The target is large ribosomal subunit protein mL49 from Choanephora cucurbitarum, possibly a single domain of it.

Target sequence: MLRHIAQSTFQSTKRFYSTPAYTISRTTNKGLPVYSEYKNGNTRLLTIIRRIQGDSNALAKDLVNDFPEAVVQVKPTTKHVVIKGNHVNEIKEWLISKGF

Starting nanobody (VHH), numbered sequentially along the chain: QVQLQESGGGLVQPGGSLRLSCAASGTDSRLYAMGWYRQAPGKERELVASIDSYGGTGYAESVEGRFTISRDNVKNTLYLQMNSLKPEDTAMYYCRDFRHSSWGQGTQVTVSS

Here is the predicted structure of the unmutated complex.
Amino acid sequence: MLRHIAQSTFQSTKRFYSTPAYTISRTTNKGLPVYSEYKNGNTRLLTIIRRIQGDSNALAKDLVNDFPEAVVQVKPTTKHVVIKGNHVNEIKEWLISKGF
Amino acid sequence: QVQLQESGGGLVQPGGSLRLSCAASGTDSRLYAMGWYRQAPGKERELVASIDSYGGTGYAESVEGRFTISRDNVKNTLYLQMNSLKPEDTAMYYCRDFRHSSWGQGTQVTVSS
């Protein structure tokens, strides 16, 4: 009985959250590097995650799992993760929940 | 639109336990990435526990080992089991759906000897 309680508590201890194949570096002002941008002559609003180290495709996959209607792209050269629409606040809070 | 309603708060002695619930309802009430926050008077709201779509969990250092986040995807209900409560845990507790900038109404937890 006590061992089952300890195992349950053990499962509730802090664990690596979506085992990070990537990290995200905060800016010098300690902000998360999530920005809105207009593209294509200001006809598209995008949310851009920058300062990604490691596997940006893993970040994009985690994002789609937690935001199933999001339209997400990884830019091939910069490896930034781009989300259609303005989701800056939601993405920042989500990154905080992941430990960033 | 999702609506969140917290319940299960109350007055408890130090060392006691409470289980908070957060019922989701509305047009898209399925649970994906969710979190519990708390706010003590005069302090900023802080994240205390989170759960993602995979069931992966995270905890603030101050509650690790004492609090357990879980969910019931059939009932669309998020839970926070709080054990070994301390006076420092006194706060308004809120659940949050990370897909939207939506908050529940909050439920008060008071730990007092």
């Amino acid at each position: 009985m006590l061992r089952h309680i300890a195992q349950s508590t053990f499962q509730s201890t802090k664990r690596f959250y979506s085992t990070p194949a990537y990290t995200i570096s905060r800016t010098t002002n300690k902000g998360l590097p999530v920005y809105s941008e207009y593209k294509n002559g200001n006809t598209r609003l995008l949310t851009i995650i920058r300062r990604i180290q490691g596997d940006s495709n893993a970040l994009a996959k985690d994002l789609v799992n937690d935001f199933p209607e999001a339209v997400v792209q990884v830019k091939p050269t910069t490896k930034h993760v781009v989300i259609k629409g303005n989701h800056v606040n939601e993405i920042k809070e989500w990154l905080i929940s992941k430990g960033f | 639109q999702v609506q969140l309603q917290e319940s299960g708060g109350g007055l408890v002695q130090p060392g006691g336990s409470l289980r908070l619930s957060c019922a989701a309802s509305g047009t898209d009430s399925r649970l994906y990435a969710m979190g519990w926050y708390r706010q003590a008077p005069g302090k900023e709201r802080e994240l205390v526990a989170s759960i993602d779509s995979y069931g992966g969990t995270g905890y603030a250092e101050s509650v690790e080992g004492r609090f357990t986040i879980s969910r019931d995807n059939v009932k669309n209900t998020l839970y926070l089991q709080m054990n070994s409560l301390k006076p420092e845990d006194t706060a308004m507790y809120y659940c949050r759906d990370f897909r939207h900038s939506s908050w529940g109404q909050g439920t008060q937890v008071t730990v007092s000897s």

All structures and changes in binding described here are computed predictions, not laboratory measurements.

Round 1 mutates R to Y at position 99 of the binder, in CDR3, where the arginine rests against target F67. The variant's predicted interaction loses much of its strength against the starting design, which remains the baseline. No reliable placement emerges for the variant, so contacts cannot explain why tyrosine fares poorly in this background.

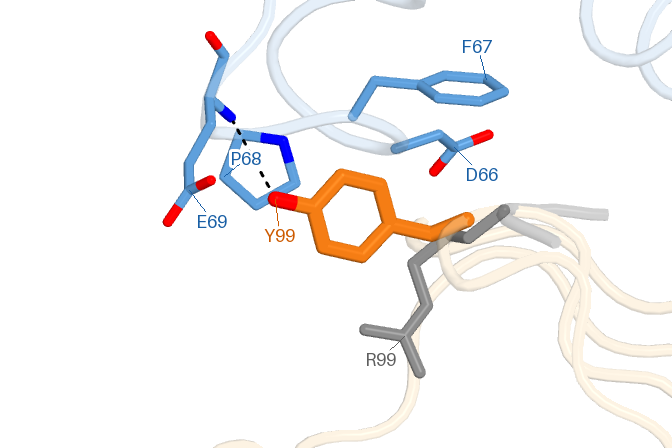
R to Y at position 99, with the old side chain gray, the new one orange and target D66, F67, P68 and E69 blue. The close-ups each come from a single predicted structure, whose polar contacts are dashed; a bond that most other predictions lack is treated as absent in the text.

Round 2 makes two CDR2 mutations, D to Q at position 52 and T to M at position 57. D52 forms a salt bridge with target K98, while T57 grazes target R15 and Y17. The predicted verdict is an impaired binder, and the baseline stands. Q52 only brushes target D66, S97 and K98, M57 skims target I5 and T13, and binder Y54 loses its hydrogen bond to target N65. Giving up a salt bridge without a firm replacement contact may contribute, although neither mutation is tested alone.

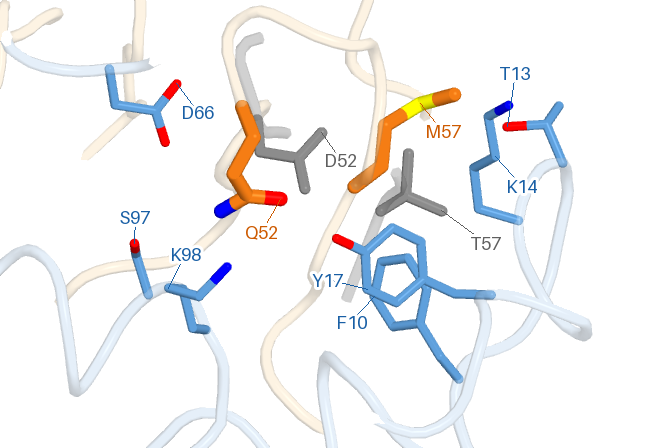
D to Q at position 52 and T to M at position 57, with target T13, Y17, D66, S97 and K98.

Round 3 combines A to P at position 33 in CDR1 with Y to N at position 54 in CDR2. A33 sits against target D66, and Y54 both contacts and hydrogen-bonds to target N65. This pair tends to worsen modelled binding sharply and is dropped. The variant's binding mode is uncertain. Proline may distort the backbone beside target D66, but its effect cannot be separated from that of the asparagine.

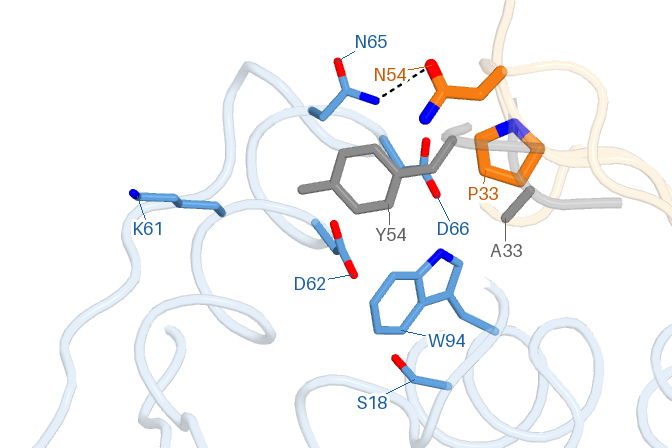
A to P at position 33 and Y to N at position 54, with target D62, N65, D66 and W94.

Round 4 introduces Y to F at position 32 in CDR1 and R to G at position 96 in CDR3. Y32 lies against target D66 and P68, while R96 runs alongside target E93 and forms a salt bridge with it. The computed interaction is far weaker than that of the baseline, which stays. No dependable contacts emerge. Removing the whole arginine side chain seems more disruptive than removing a hydroxyl, though either could matter.

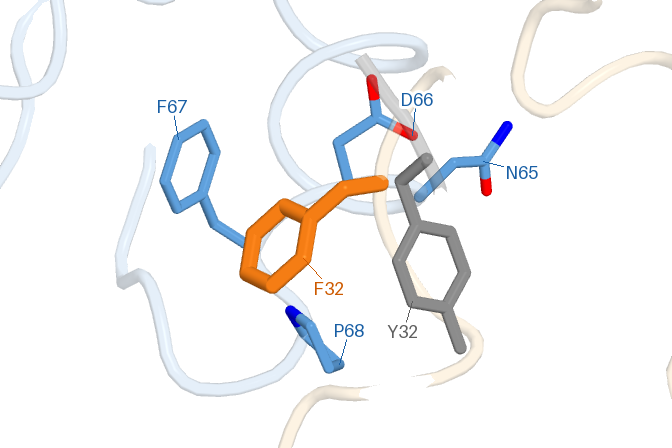
Y to F at position 32, with target N65, D66, F67 and P68.

Round 5 pairs Y to G at position 54 with F to Y at position 98 in CDR3. Y54 hydrogen-bonds to target N65, and F98 covers the helical target residues E93, W94 and S97. The predicted verdict is an improved binder, and both mutations enter the baseline. Y98 covers the same three residues, G54 has no persistent partner, and the binder shifts, taking its R99 off target F67. The added hydroxyl may suit this partly polar surface, or glycine may let CDR2 settle differently.

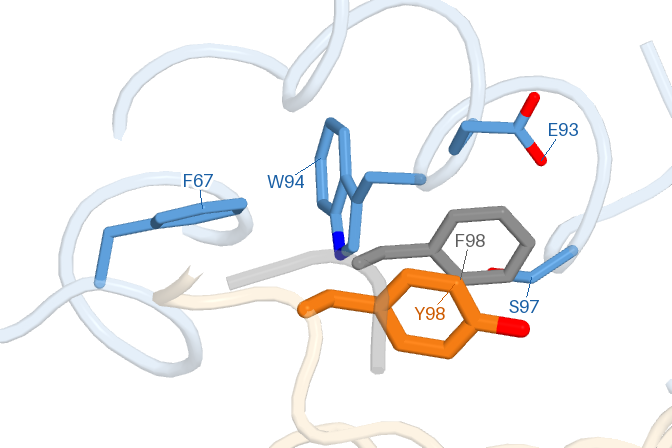
F to Y at position 98, with target F67, E93, W94 and S97.

Round 6 changes S to G at position 53 and T to S at position 57, both in CDR2. S53 hydrogen-bonds to the backbone of target N65 and, through both side chain and backbone, to target D66. The T57 backbone bonds to target H4. These mutations are expected to worsen binding greatly, and neither is kept. G53 retains only the backbone bond, and S57 grazes target F16. The binder moves, gaining contacts with target F16 and E69 while losing others with target I96, S97 and K98. The S53 hydroxyl plausibly helps hold the loop in register, though the pair leaves this unproven.

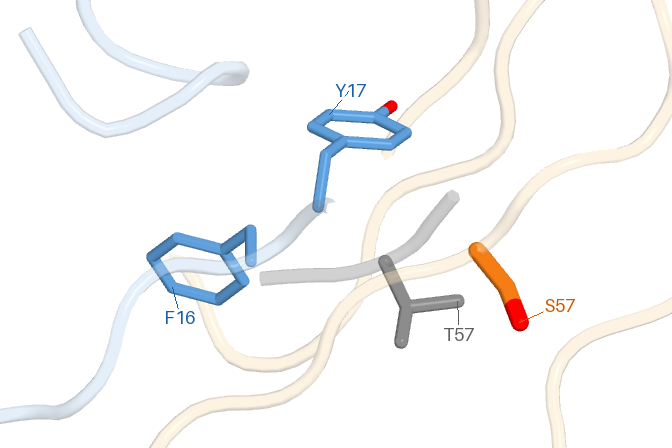
T to S at position 57, with target F16 and Y17.

Round 7 mutates A to G at position 33, removing the methyl group that meets target D66. The predicted interaction loses a great deal of strength, so alanine stays. The variant cannot be placed with confidence. Because this mutation stands alone, it suggests that the methyl supplies a close fit, restrains CDR1, or both.

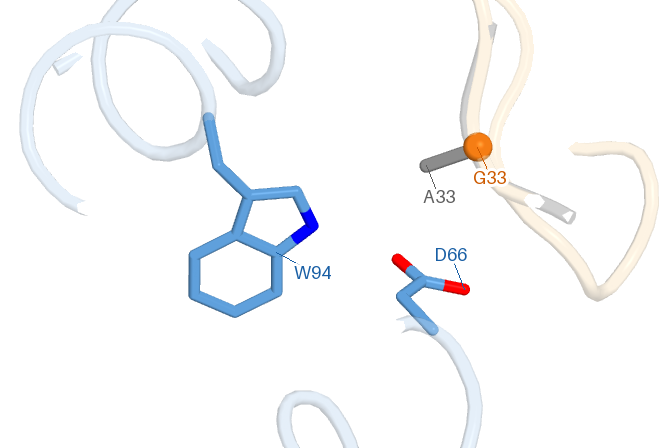
A to G at position 33, superimposed on the baseline pose, with target D66 and W94.

Round 8 tests R to Y at position 96, where the baseline arginine leans on target E93. The computed verdict is a roughly equivalent binder, and the baseline keeps arginine. Y96 makes only glancing contact with that glutamate. In the shifted complex, binder R99 meets target P68 and forms a salt bridge with target E69, while binder E64 and S101 lose their links to target R15 and E90, respectively. These gains and losses may cancel.

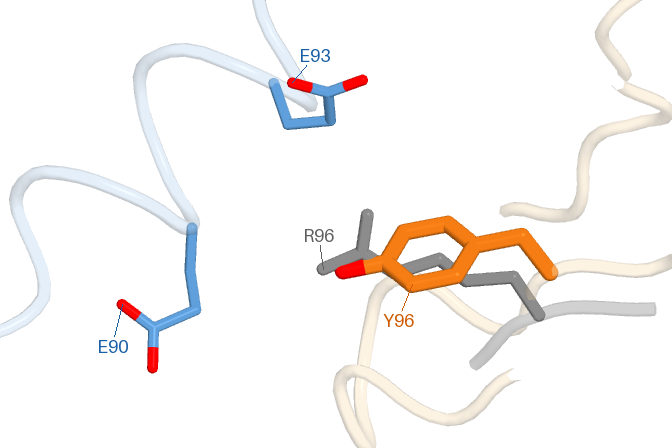
R to Y at position 96, with target E90 and E93.

Round 9 makes two CDR1 mutations, D to R at position 28 and Y to N at position 32. D28 lies near the like charge of target E69, and Y32 rests on target D66 and P68. The combination tends to worsen predicted binding severely and is discarded. No trustworthy arrangement is found. Reversing the charge should relieve repulsion, so loss of the aromatic ring is the likelier cause, although it is not isolated.

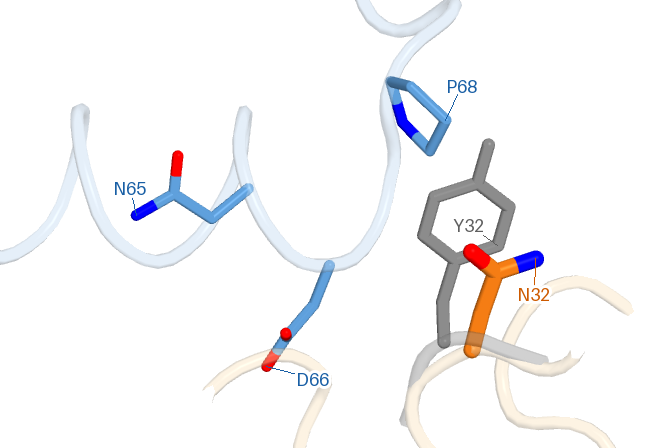
Y to N at position 32, superimposed on the baseline pose, with target N65, D66 and P68.

Round 10 changes S to D at position 29, a CDR1 site without lasting target contact. The modelled interaction loses strength against the baseline, and serine is retained. D29 also finds no partner, but the binder shifts, so that its R99 regains target F67 and its E64 no longer lies against target R15. These contacts do not clearly explain the loss. Extra negative charge beside binder D28, already near target E69, is one possibility.

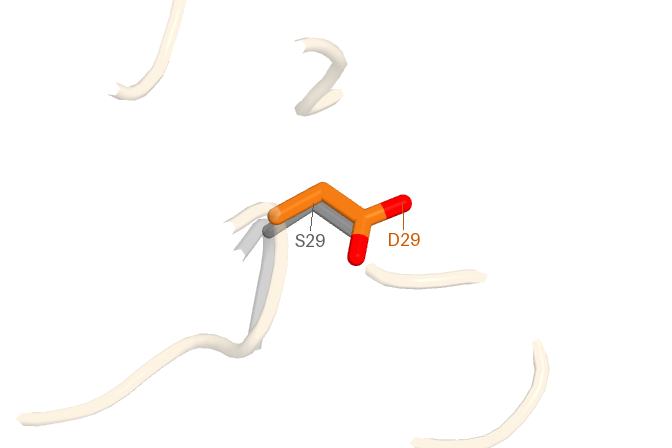
S to D at position 29, with no target residue near enough to be drawn.

Round 11 mutates R to N at position 96, shortening the side chain that lies against target E93. The predicted verdict is a heavily impaired binder, leaving the baseline unchanged. Its contacts cannot be assigned reliably. Since tyrosine is tolerated here, whereas asparagine and the glycine-containing pair are not, side-chain size may matter more than positive charge alone.

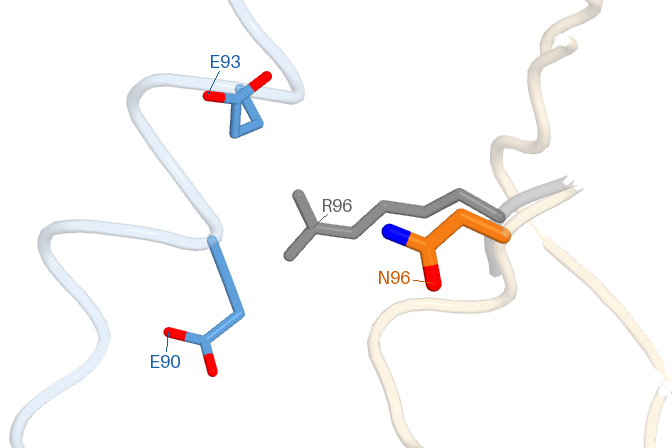
R to N at position 96, superimposed on the baseline pose, with target E90 and E93.

Round 12 introduces G to N at position 58 in CDR2, where glycine only brushes target H4. This mutation tends to improve computed binding and joins the baseline. N58 hydrogen-bonds to the backbone of target S97, and the binder repositions, separating its E64 from target R15. The amide probably adds an anchor on the helix that glycine, lacking a side chain, cannot offer.

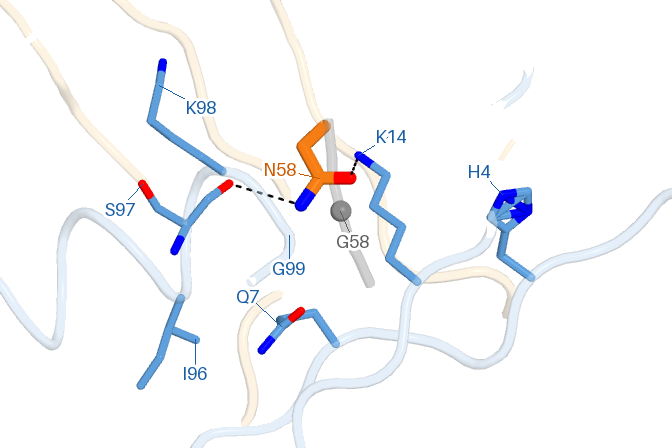
G to N at position 58, with target H4, I96, S97, K98 and G99.

Round 13 combines N to D at position 58 with Y to D at position 98. N58 bonds to the backbone of target S97, and Y98 spans target E93, W94 and S97. The predicted interaction falls far below the baseline in strength, and both mutations are dropped. The complex is too uncertain to interpret directly. Aspartate lacks both the amide's hydrogen-bond donor and the ring's broad surface, and at position 98 it may also repel target E93.

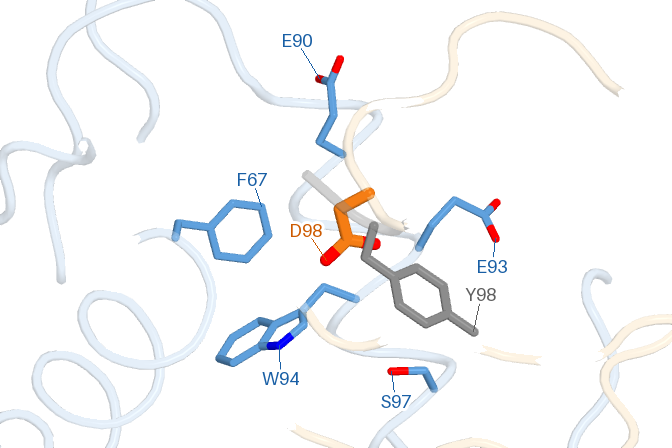
Y to D at position 98, superimposed on the baseline pose, with target E90, E93, W94 and S97.

Round 14 changes D to H at position 52. The aspartate forms a salt bridge with target K98 but also sits near the negative charge of target D66. The modelled verdict is an improved binder, which becomes the baseline. H52 fits against target D66, S97 and K98 and hydrogen-bonds to that serine. Binder R99 gains target P68 and a salt bridge to target E69, while packing against target E93 and W94 is reduced and a bond to target E90 disappears. Fuller contact and relief of repulsion probably outweigh the lost salt bridge.

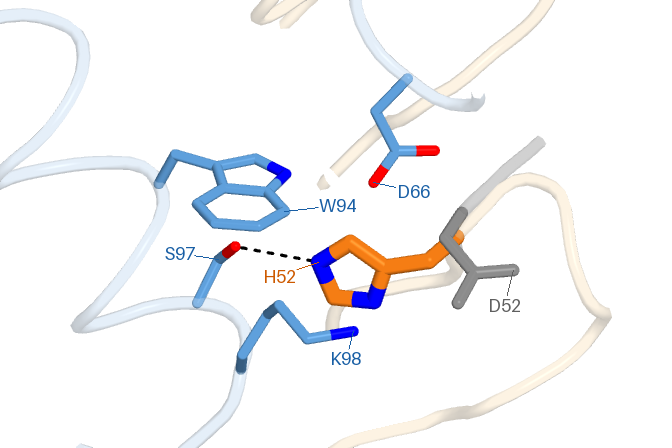
D to H at position 52, with target D66, W94, S97 and K98.

Round 15 pairs H to Y at position 52 with R to Y at position 99. H52 contacts target D66, S97 and K98, while R99 touches target P68 and pairs with target E69. Together they are expected to improve binding, and both are carried forward. Y52 keeps the histidine's contacts, reaches target W94 and adds hydrogen bonds to the backbone of target S97 and K98. Y99 gives up the salt bridge and lies on target F67 and P68. The contrast with round 1 suggests either that the altered background now accommodates Y99 or that Y52 outweighs its cost.

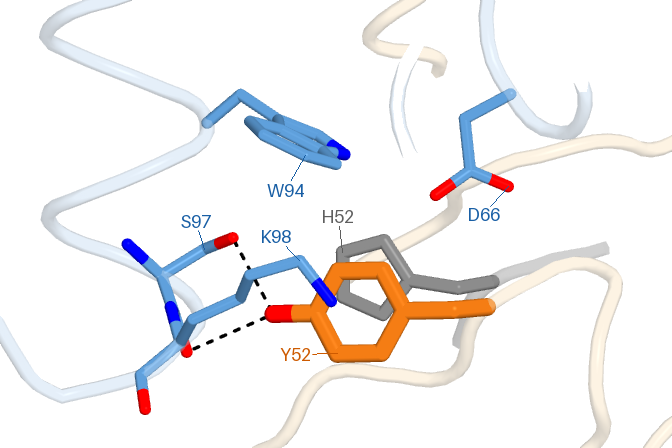
H to Y at position 52, with target D66, W94, S97 and K98.

Round 16 mutates N to F at position 58 and Y to I at position 59, both in CDR2. N58 bonds to the backbone of target S97 and touches target K98, whereas Y59 has no stable partner. The computed interaction loses strength, and the baseline holds. F58 spreads over target S97, K98 and G99 without the hydrogen bond, I59 remains unengaged, and binder E64 meets target Y17. Nonpolar contact may be a poor substitute for that bond, though I59 could also affect the loop indirectly.

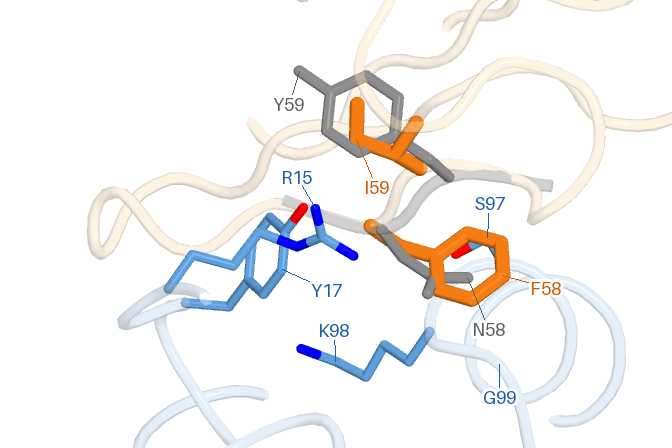
N to F at position 58 and Y to I at position 59, with target Y17, S97, K98 and G99.

Round 17 tests Y to N at position 98, where the ring now rests on target E93 and S97. The predicted verdict is a greatly impaired binder, so tyrosine stays. The binder shifts, and its N98 only skims target F67, E93 and W94. Since asparagine is uncharged, losing the ring's surface appears sufficient to undermine this part of the interface.

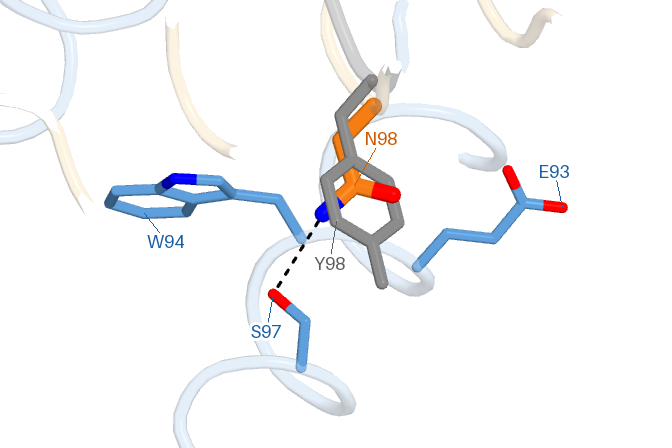
Y to N at position 98, with target E93, W94 and S97.

Round 18 introduces Y to E at position 98 and Y to F at position 99. Y98 contacts target E93 and S97, and Y99 contacts target F67 and P68. The pair tends to worsen modelled binding drastically and is not adopted. No credible binding mode is obtained. Given round 17, replacing the ring at position 98 with an acid beside target E93 is a likelier cause than losing the hydroxyl at position 99.

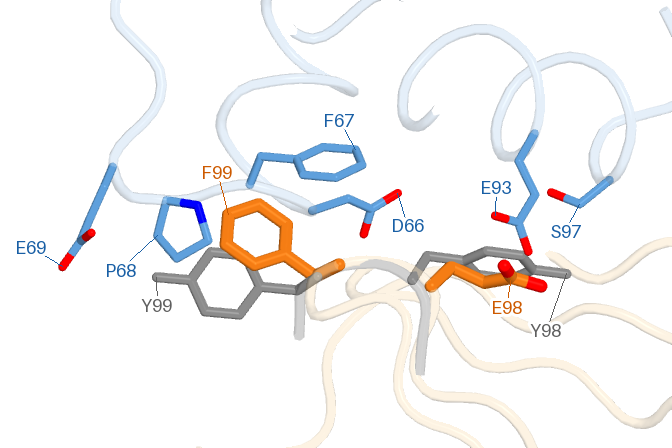
Y to E at position 98 and Y to F at position 99, superimposed on the baseline pose, with target F67, P68, E93 and S97.

The best design overall comes from round 15 and carries Y52, G54, N58, Y98 and Y99. It is predicted to bind far better than the starting nanobody, with a confidently modelled interface.

Final sequence: QVQLQESGGGLVQPGGSLRLSCAASGTDSRLYAMGWYRQAPGKERELVASIYSGGGTNYAESVEGRFTISRDNVKNTLYLQMNSLKPEDTAMYYCRDYYHSSWGQGTQVTVSS

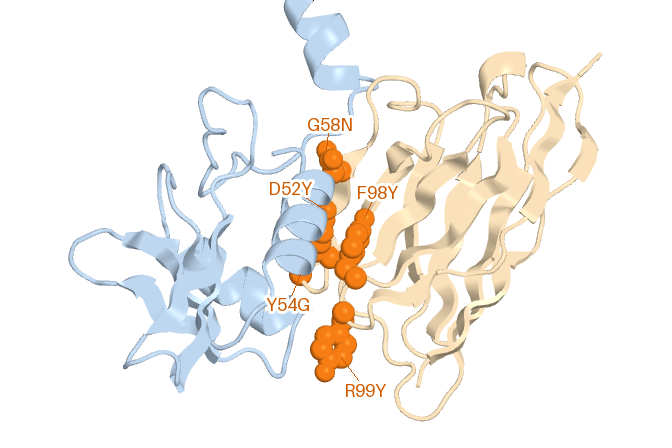
The whole final complex, with the target pale blue, the binder pale orange and side chains that differ from the start as orange spheres.

The predictions favor a binder that bridges two target patches, N65 to P68 and the helical stretch from E93 to K98. Aromatic side chains carry much of this interface. Binder position 52 favors a ring that can hydrogen-bond while touching both patches, and position 98 favors a ring against target E93 and S97. Binder Y32 and Y99 cover target D66 to P68, although Y99 is harmful in the starting background and its own benefit is unproven.

Around these rings, the predictions favor alanine at binder position 33, serine at 53 bonding to target N65 and D66, asparagine at 58 bonding to the backbone of target S97, and a large side chain at 96, where arginine pairs with target E93. Binder L47 and S50 also contact target S97 but are untested. The predictions argue against glycine at binder position 33, short side chains at 96, small or acidic ones at 98, and aspartate at 29. Less certainly, because the evidence comes from paired mutations, they discourage removing the ring at 32 or the hydrogen-bonding groups at 53 and 58.